Q: The target is an ASCH domain-containing protein from Leuconostoc, possibly just one domain of it: MKALVIRQPYASQIMFGSKKIEYRSWHPGKVTDFLVVSSAKSQQGTFDLMLPKRTALATVHIDRVSQDDDIYAWHLTVTSWVKPFLVKGKLGWLSIDDRLIHQNTAVLADLKSYRCDKIVSSRIEPFEKELSAIAMSQMPKTYAKVLADSGLDELYKVWQARHQHGY

The binder is a nanobody, numbered sequentially along its chain, and starts as: QVQLQESGGGLVQAGGSLRLSCAASGSVGRITRVDWDRQAPGKQRELVATINFLDSTNYADSVKGRFTISRDNAKNTVYLQMNSLKPEDTAVYYCNARIYYLEQGEYSYWGQGTQVTVSS

Predicted starting complex, target first:
């Protein structure tokens, strides 16, 4: 299966169905379905320490491609969640061995309630736990200690201070 | 959307032992920290023990060496083993869990409490 590396938070937003359009400067060509892989690289100015990186998350279908000036809008529908696994990313299309991809389509029935009502169903729960564990294991130890001792709000403040010039 | 249920409280003689449980059910995300607090009649709620997702623990000085907090992530359950109980340990014991969700962030939940009564 073809895979695409997408920066957080956008990779997780696609997985959850809250982001339905991926913008690219290039057309997907003959690719109609692909595996979403989260990037190792953060989007500048975004807090993503609590989101899994270098991880296969979901499969999507490209319903259609529209063009606004020099930008292609890829209209996406989530087709499955996948059992998470680490992926070494590169620019452009990756080819992933289908034997590594274990799709779960049953979770799709629960995505609206998960996104809109914050309901973690029994079908979603294993994915929530595994992905959260991956994100926390990838967190630098100093940030993980701040989270453990002081919680998410303090972690965000510490992260903000380190990403400002003139410390 | 998350319920915490404390259990294992009751009446015990001084020097006895109890094991409290705090079980999380419902839409349980990733538990990042669990606290056991207690409140005696006419007193403020005090922190008794804590455990976080790094397995770091802390205890109030009044319970050090007598109480042990532990967790079972597979069961979404945290335990407080209370040994060498004293009449001063008489209180309602509450669990508080901080739970992280990938899309929604971090939330704090309280249980309803369980009564522990230590008689002389």
């Amino acid at each position: 299966m073809k895979a695409l590396v997408i920066r957080q938070p956008y990779a997780s937003q696609i997985m959850f169905g809250s982001k339905k359009i991926e913008y690219r400067s290039w057309h997907p060509g003959k690719v109609t379905d692909f595996l979403v892989v989260s990037s190792a690289k953060s989007q500048q100015g975004t807090f993503d320490l609590m989101l899994p990186k270098r991880t296969a998350l979901a499969t999507v279908h490209i319903d259609r491609v529209s063009q606004d000036d020099d930008i292609y809008a890829w209209h996406l529908t989530v087709t499955s969640w996948v059992k998470p696994f680490l992926v070494k990313g590169k620019l452009g299309w990756l080819s992933i061995d289908d034997r590594l991809i274990h799709q779960n389509t049953a979770v799709l029935a629960d995505l609206k309630s998960y996104r809109c009502d914050k309901i973690v169903s029994s079908r979603i729960e294993p994915f929530e736990k595994e992905l959260s564990a991956i994100a926390m294991s990838q967190m630098p130890k100093t940030y993980a200690k701040v989270l453990a001792d002081s919680g998410l709000d303090e972690l965000y403040k510490v992260w903000q201070a380190r990403h400002q010039h003139g410390y | 959307q998350v319920q915490l249920q404390e259990s294992g409280g009751g009446l015990v003689q001084a020097g006895g032992s109890l094991r409290l449980s705090c079980a999380a059910s419902g839409s349980v995300g990733r538990i990042t920290r669990v606290d056991w607090d207690r409140q005696a009649p006419g007193k403020q709620r005090e922190l008794v023990a804590t455990i976080n997702f790094l397995d770091s623990t802390n205890y109030a000085d009044s319970v050090k060496g007598r109480f042990t907090i532990s967790r079972d992530n597979a069961k979404n359950t945290v335990y407080l083993q209370m040994n060498s109980l004293k009449p001063e340990d008489t209180a309602v014991y509450y669990c508080n869990a901080r739970i992280y969700y990938l899309e929604q962030g971090e939330y704090s939940y309280w249980g309803q409490g369980t009564q522990v009564t230590v008689s002389s």

How does it sit?

A: Every structure and outcome here is computed, not measured. The binder lies against a mostly helical surface. Its CDR1 reaches target V120, D149 and the helix bearing S132 and M136, while CDR2 rests around target A144 and A148. CDR3 stretches across target F16, M50, Y114, E128 and L152. Each round is compared with the parent, the best design so far.

Q: The first round changes binder N to W at position 52 and L to D at position 102. N52 lies against target A148; L102 touches F16, E128, L131 and S132. What happens?

A: Predicted binding is much weaker, and no reliable pose emerges. Tryptophan may be too bulky, or aspartate may be unwelcome among hydrophobic groups and near acidic E128. The two effects cannot be separated.

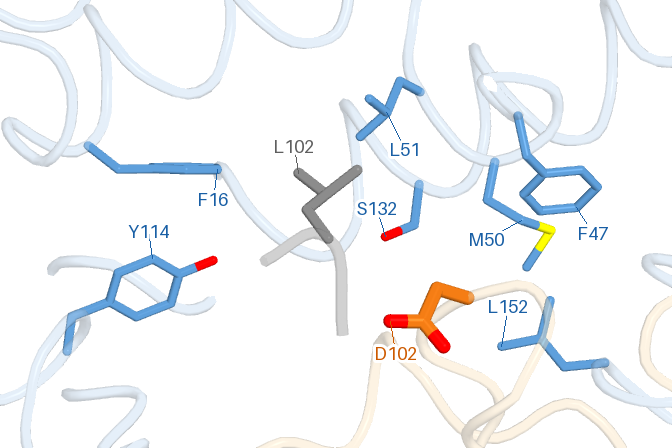
L to D at position 102, overlaid on the parent's pose near target F16, M50 and Y114, with the old side chain gray, the new one orange and target residues blue. The close-ups each come from a single predicted structure, whose polar contacts are dashed; the text follows the consensus of the predictions, so the two can differ.

Q: What about E to L at position 103, in CDR3? The glutamate rests on target F16 and Y114.

A: This is predicted to improve binding greatly, and becomes the parent. L103 touches the same aromatic residues, so the gain probably comes from covering them with a hydrophobic side chain instead of a charged one.

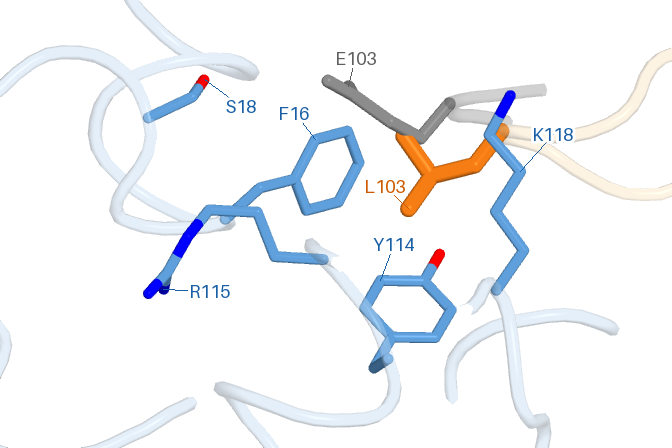
E to L at position 103, with target F16, Y114 and K118.

Q: In CDR2, F53 contacts target M136, A144, L147 and A148. How does F to L at position 53 fare?

A: It ranks far lower, with no dependable placement on the target. Leucine is also hydrophobic, but presumably cannot cover this patch as a broad, flat ring does.

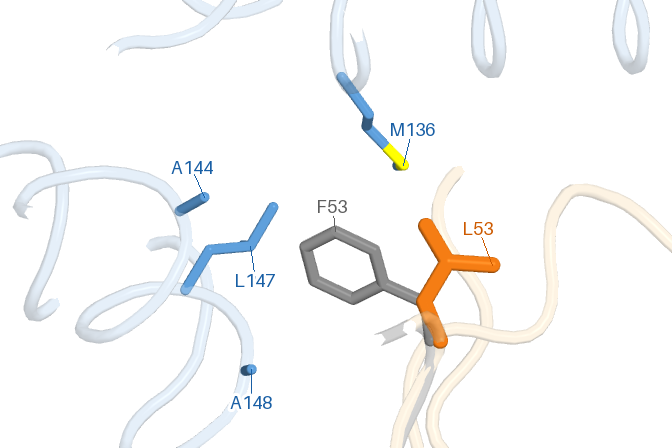
F to L at position 53, overlaid on the parent's pose beside target M136, A144, L147 and A148.

Q: Next is L to I at position 102. The leucine touches target F16, E128 and L131, and its backbone hydrogen-bonds to E128.

A: The variant is expected to be a stronger binder, and I102 is carried forward. The contacts are unchanged and do not explain the gain, though isoleucine's earlier branching might steady the loop.

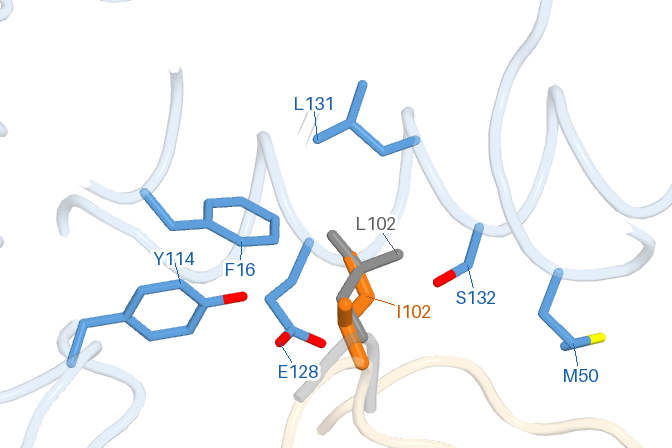
L to I at position 102, among target F16, E128 and L131.

Q: Now R to H at position 98 comes with I to Y at position 102. R98 hydrogen-bonds to the backbone of target A148, and I102 sits against F16, E128 and L131.

A: Together they are predicted to impair binding severely. H98 makes no stable contact. Y102 leaves F16 for target S12, L51 and P52, while neighboring binder L103 loses Y114 and K118. Either the lost hydrogen bond or a loop displaced by the larger ring could be responsible.

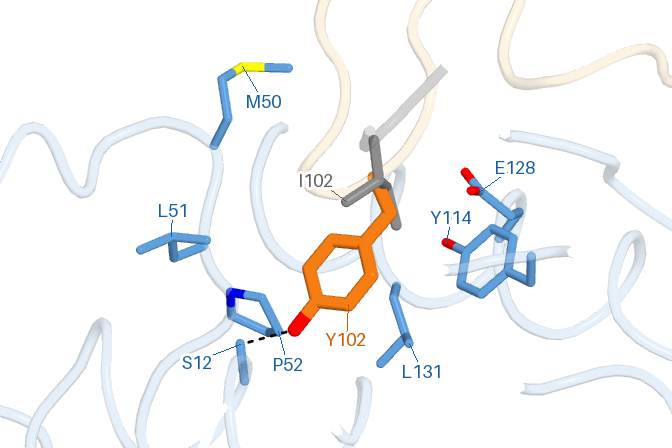
I to Y at position 102, with target S12, L51, P52 and L131.

Q: L103 currently lies on target F16, Y114 and K118. What does L to F at position 103 do?

A: Predicted binding is far weaker. F103 keeps F16 but trades Y114 and K118 for S12, L51 and P52, and binder I102 comes off F16. The ring seems too large for leucine's place, rearranging the loop tip.

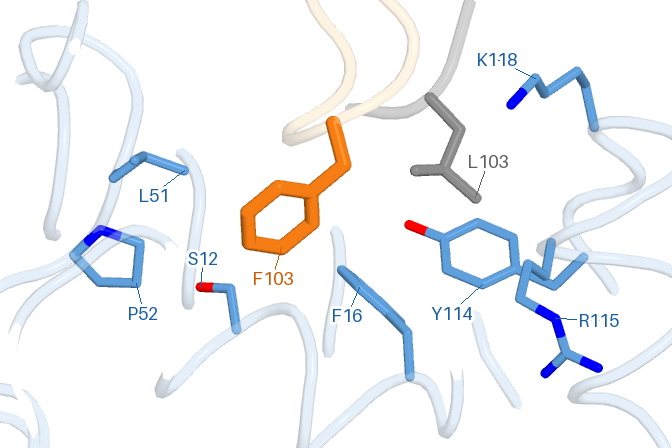
L to F at position 103, with target S12, F16, L51, P52 and Y114.

Q: And T to L at position 32, in CDR1, where threonine touches target M136?

A: It ranks about level, so the parent stays. L32 reaches target L147 as well as M136, but binder Y100 loses its own contact with M136. The gain and loss may cancel.

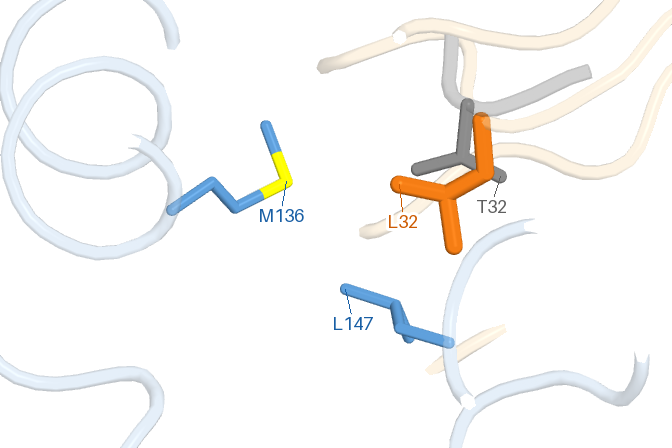
T to L at position 32, beside target M136 and L147.

Q: Binder Y101 leans on target V120. What follows from Y to R at position 101?

A: A much weaker binder is expected. R101 only grazes V120 and E128. A flexible, charged chain is probably a poor substitute for a ring against valine, even with acidic residues nearby.

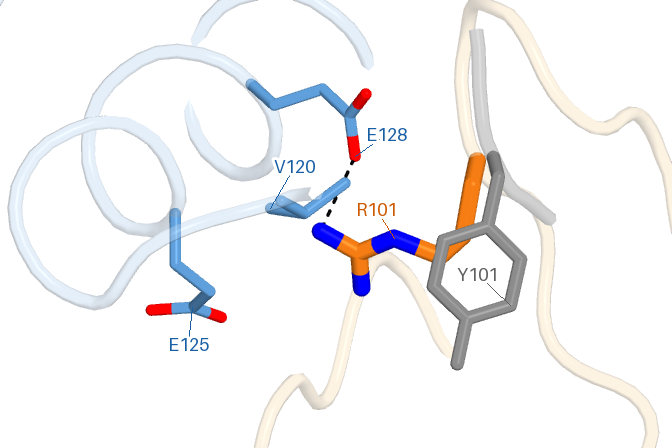
Y to R at position 101, near target V120, E125 and E128.

Q: This round pairs R to F at position 30 with Q to G at position 104. R30 touches target S132 and M136; Q104 lies against K118 and hydrogen-bonds to its backbone.

A: The pair ranks higher and forms the new parent. F30 covers S132, A133 and M136, while G104 scarcely meets K118, and binder L103 loses that contact too. A ring may suit the small side chains and methionine of this helix, or glycine may ease the loop's turn. Neither mutation can be credited alone.

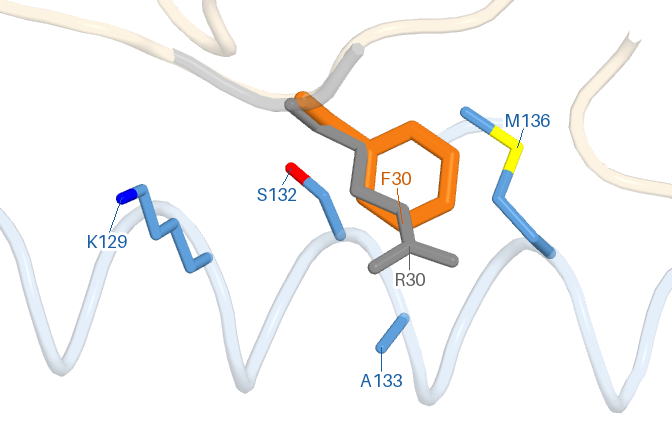
R to F at position 30, with target S132, A133 and M136.

Q: With F30 on target S132, A133 and M136, what about F to I at position 30?

A: That is predicted to impair binding sharply. I30 retains S132 and M136 but exchanges A133 for K129, and binder Y100 loses M136. Hydrophobicity alone appears insufficient; a flat ring likely fits the helix better than a short, branched chain.

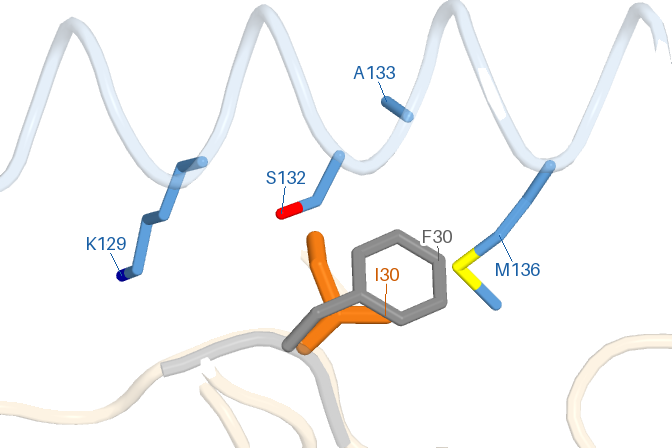
F to I at position 30, beside target K129, S132, A133 and M136.

Q: Take G to Y at position 104 with G to P at position 105. These glycines just brush target K118 and L152, respectively.

A: The design ranks much lower. Y104 settles against K118 and P105 still only skims L152. However, binder E106 loses target G151 and its hydrogen bond to the L152 backbone, and binder F53 loses M136. Replacing both glycines may restrict the loop too much, though the blame cannot be divided.

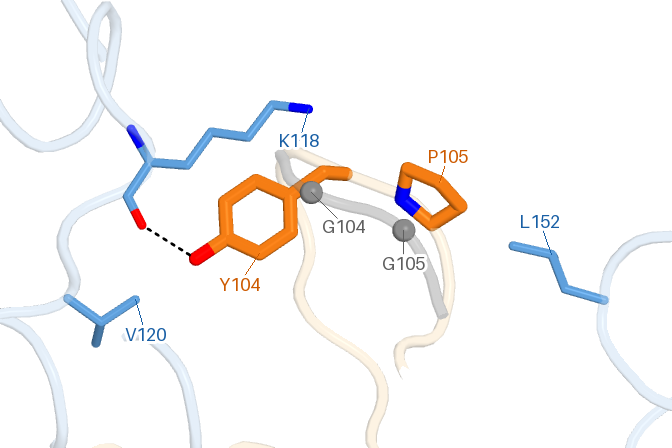
G to Y at position 104 and G to P at position 105, with target K118, V120 and L152.

Q: R33, in CDR1, hydrogen-bonds to the backbone of target D149. How about R to P at position 33?

A: Predicted binding is much weaker, and the complex has no trustworthy pose. Proline cannot donate that hydrogen bond, and may also distort the binder's own backbone.

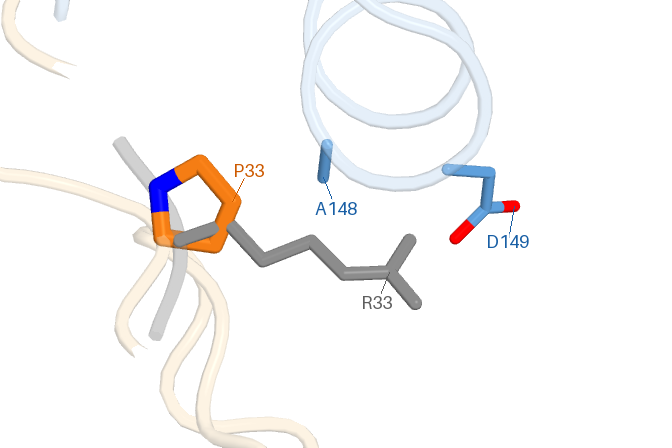
R to P at position 33, near target A148 and D149.

Q: Next come Y to H at position 100 and L to N at position 103. Y100 spans target M50, S132, M136 and L152, while L103 covers F16 and Y114.

A: This is expected to be a far weaker binder. H100 keeps only M50 and M136. N103 stays on F16 and Y114 and gains hydrogen bonds involving Y114, K118 and E128. Those bonds apparently fail to repay the lost hydrophobic surface, though either mutation could dominate.

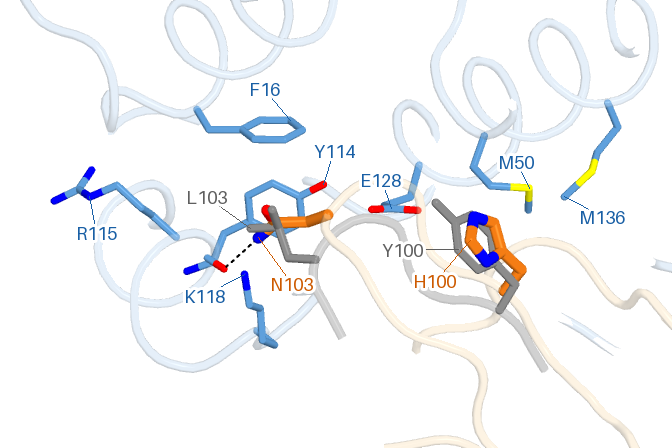
Y to H at position 100 and L to N at position 103, with target F16, M50, Y114 and M136.

Q: What if the only mutation is Y to E at position 100, replacing the ring that contacts target M50, S132, M136 and L152?

A: It ranks far lower, without a convincing bound arrangement. Placing a charge between methionines and a leucine is probably costly, and the ring's packing would be lost as well.

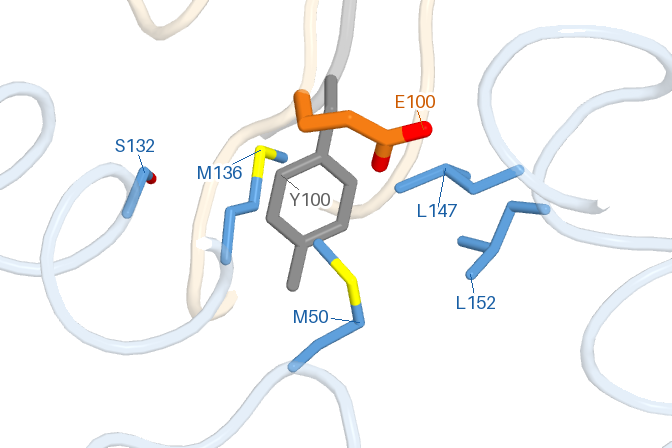
Y to E at position 100, with target M50, S132, M136 and L152.

Q: G105 makes only glancing contact with target L152. What comes of G to F at position 105?

A: It is predicted to impair binding. F105 lies against target K118, and other contacts appear, including binder T32 with target L147. These additions do not explain the decline; the loop may simply need glycine's freedom here.

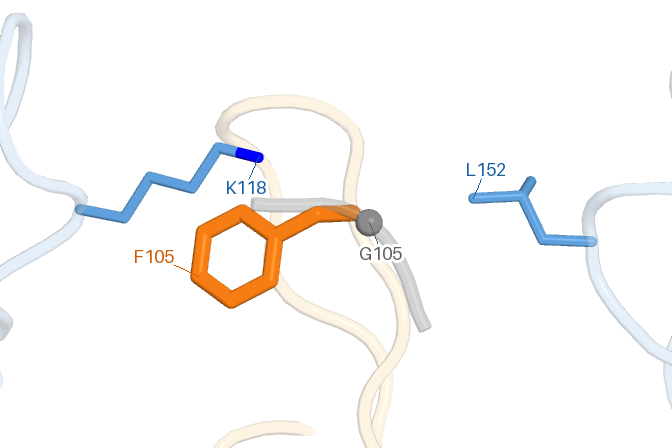
G to F at position 105, with target K118 and L152.

Q: Consider T to L at position 32 with I to L at position 102. T32 now hardly reaches target M136. I102 touches F16, E128 and L131, with a backbone hydrogen bond to E128.

A: Predicted binding is essentially unchanged, and the parent is kept. L32 contacts M136 and L147, L102 preserves isoleucine's contacts, and binder E106 loses target G151. Isoleucine's earlier advantage may depend on context, or be offset here by L32.

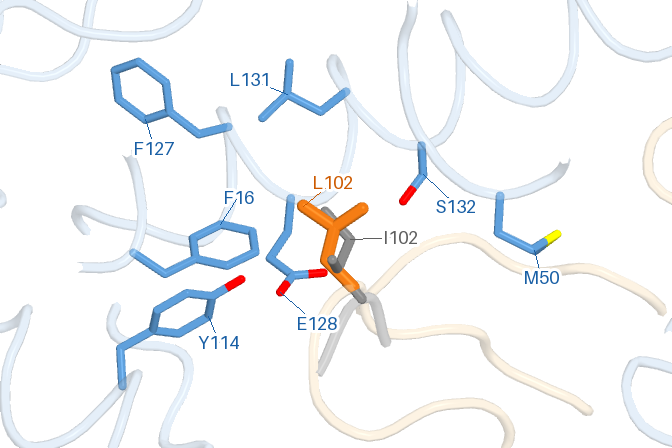
I to L at position 102, among target F16, E128 and L131.

Q: Which design ranks highest overall?

A: The one carrying R to F at position 30, L to I at position 102, E to L at position 103 and Q to G at position 104. It ranks far above the start, and its interface is predicted with confidence: QVQLQESGGGLVQAGGSLRLSCAASGSVGFITRVDWDRQAPGKQRELVATINFLDSTNYADSVKGRFTISRDNAKNTVYLQMNSLKPEDTAVYYCNARIYYILGGEYSYWGQGTQVTVSS

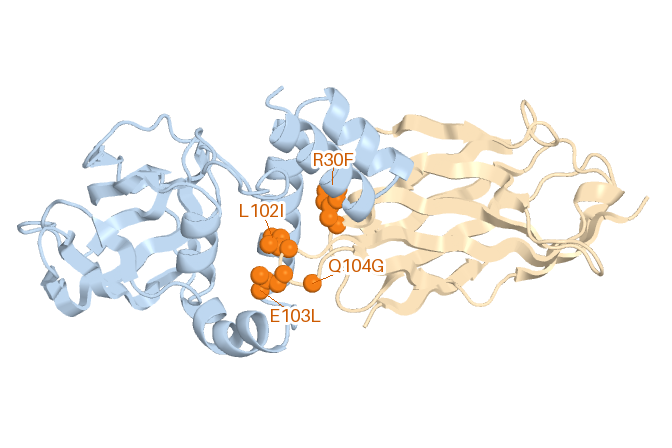
The whole final complex, with the target pale blue, the binder pale orange and side chains that differ from the start as orange spheres.

Q: What does this target want from a binder?

A: The predictions favor aromatic rings around target M136, supplied by binder F30, F53 and Y100, with Y101 against target V120. At the CDR3 tip they favor medium-sized aliphatic residues: isoleucine or leucine at 102 against target F16 and L131, and leucine at 103 against F16 and Y114. The best design has glycines at 104 and 105, and holds the target's backbone with hydrogen bonds from S27, R33, R98 and E106, though of these only R33 is tested alone. Position 32 accepts threonine or leucine.

The predictions argue against smaller aliphatic substitutes at 30 and 53, charge at 100, 101 or 103, proline at 33, and a bulky ring at 103 or 105. Aspartate and tyrosine at 102 are also suspect, but appear only in paired mutations. Extra contacts alone do not assure stronger predicted binding; matching each patch in shape and polarity seems to matter more.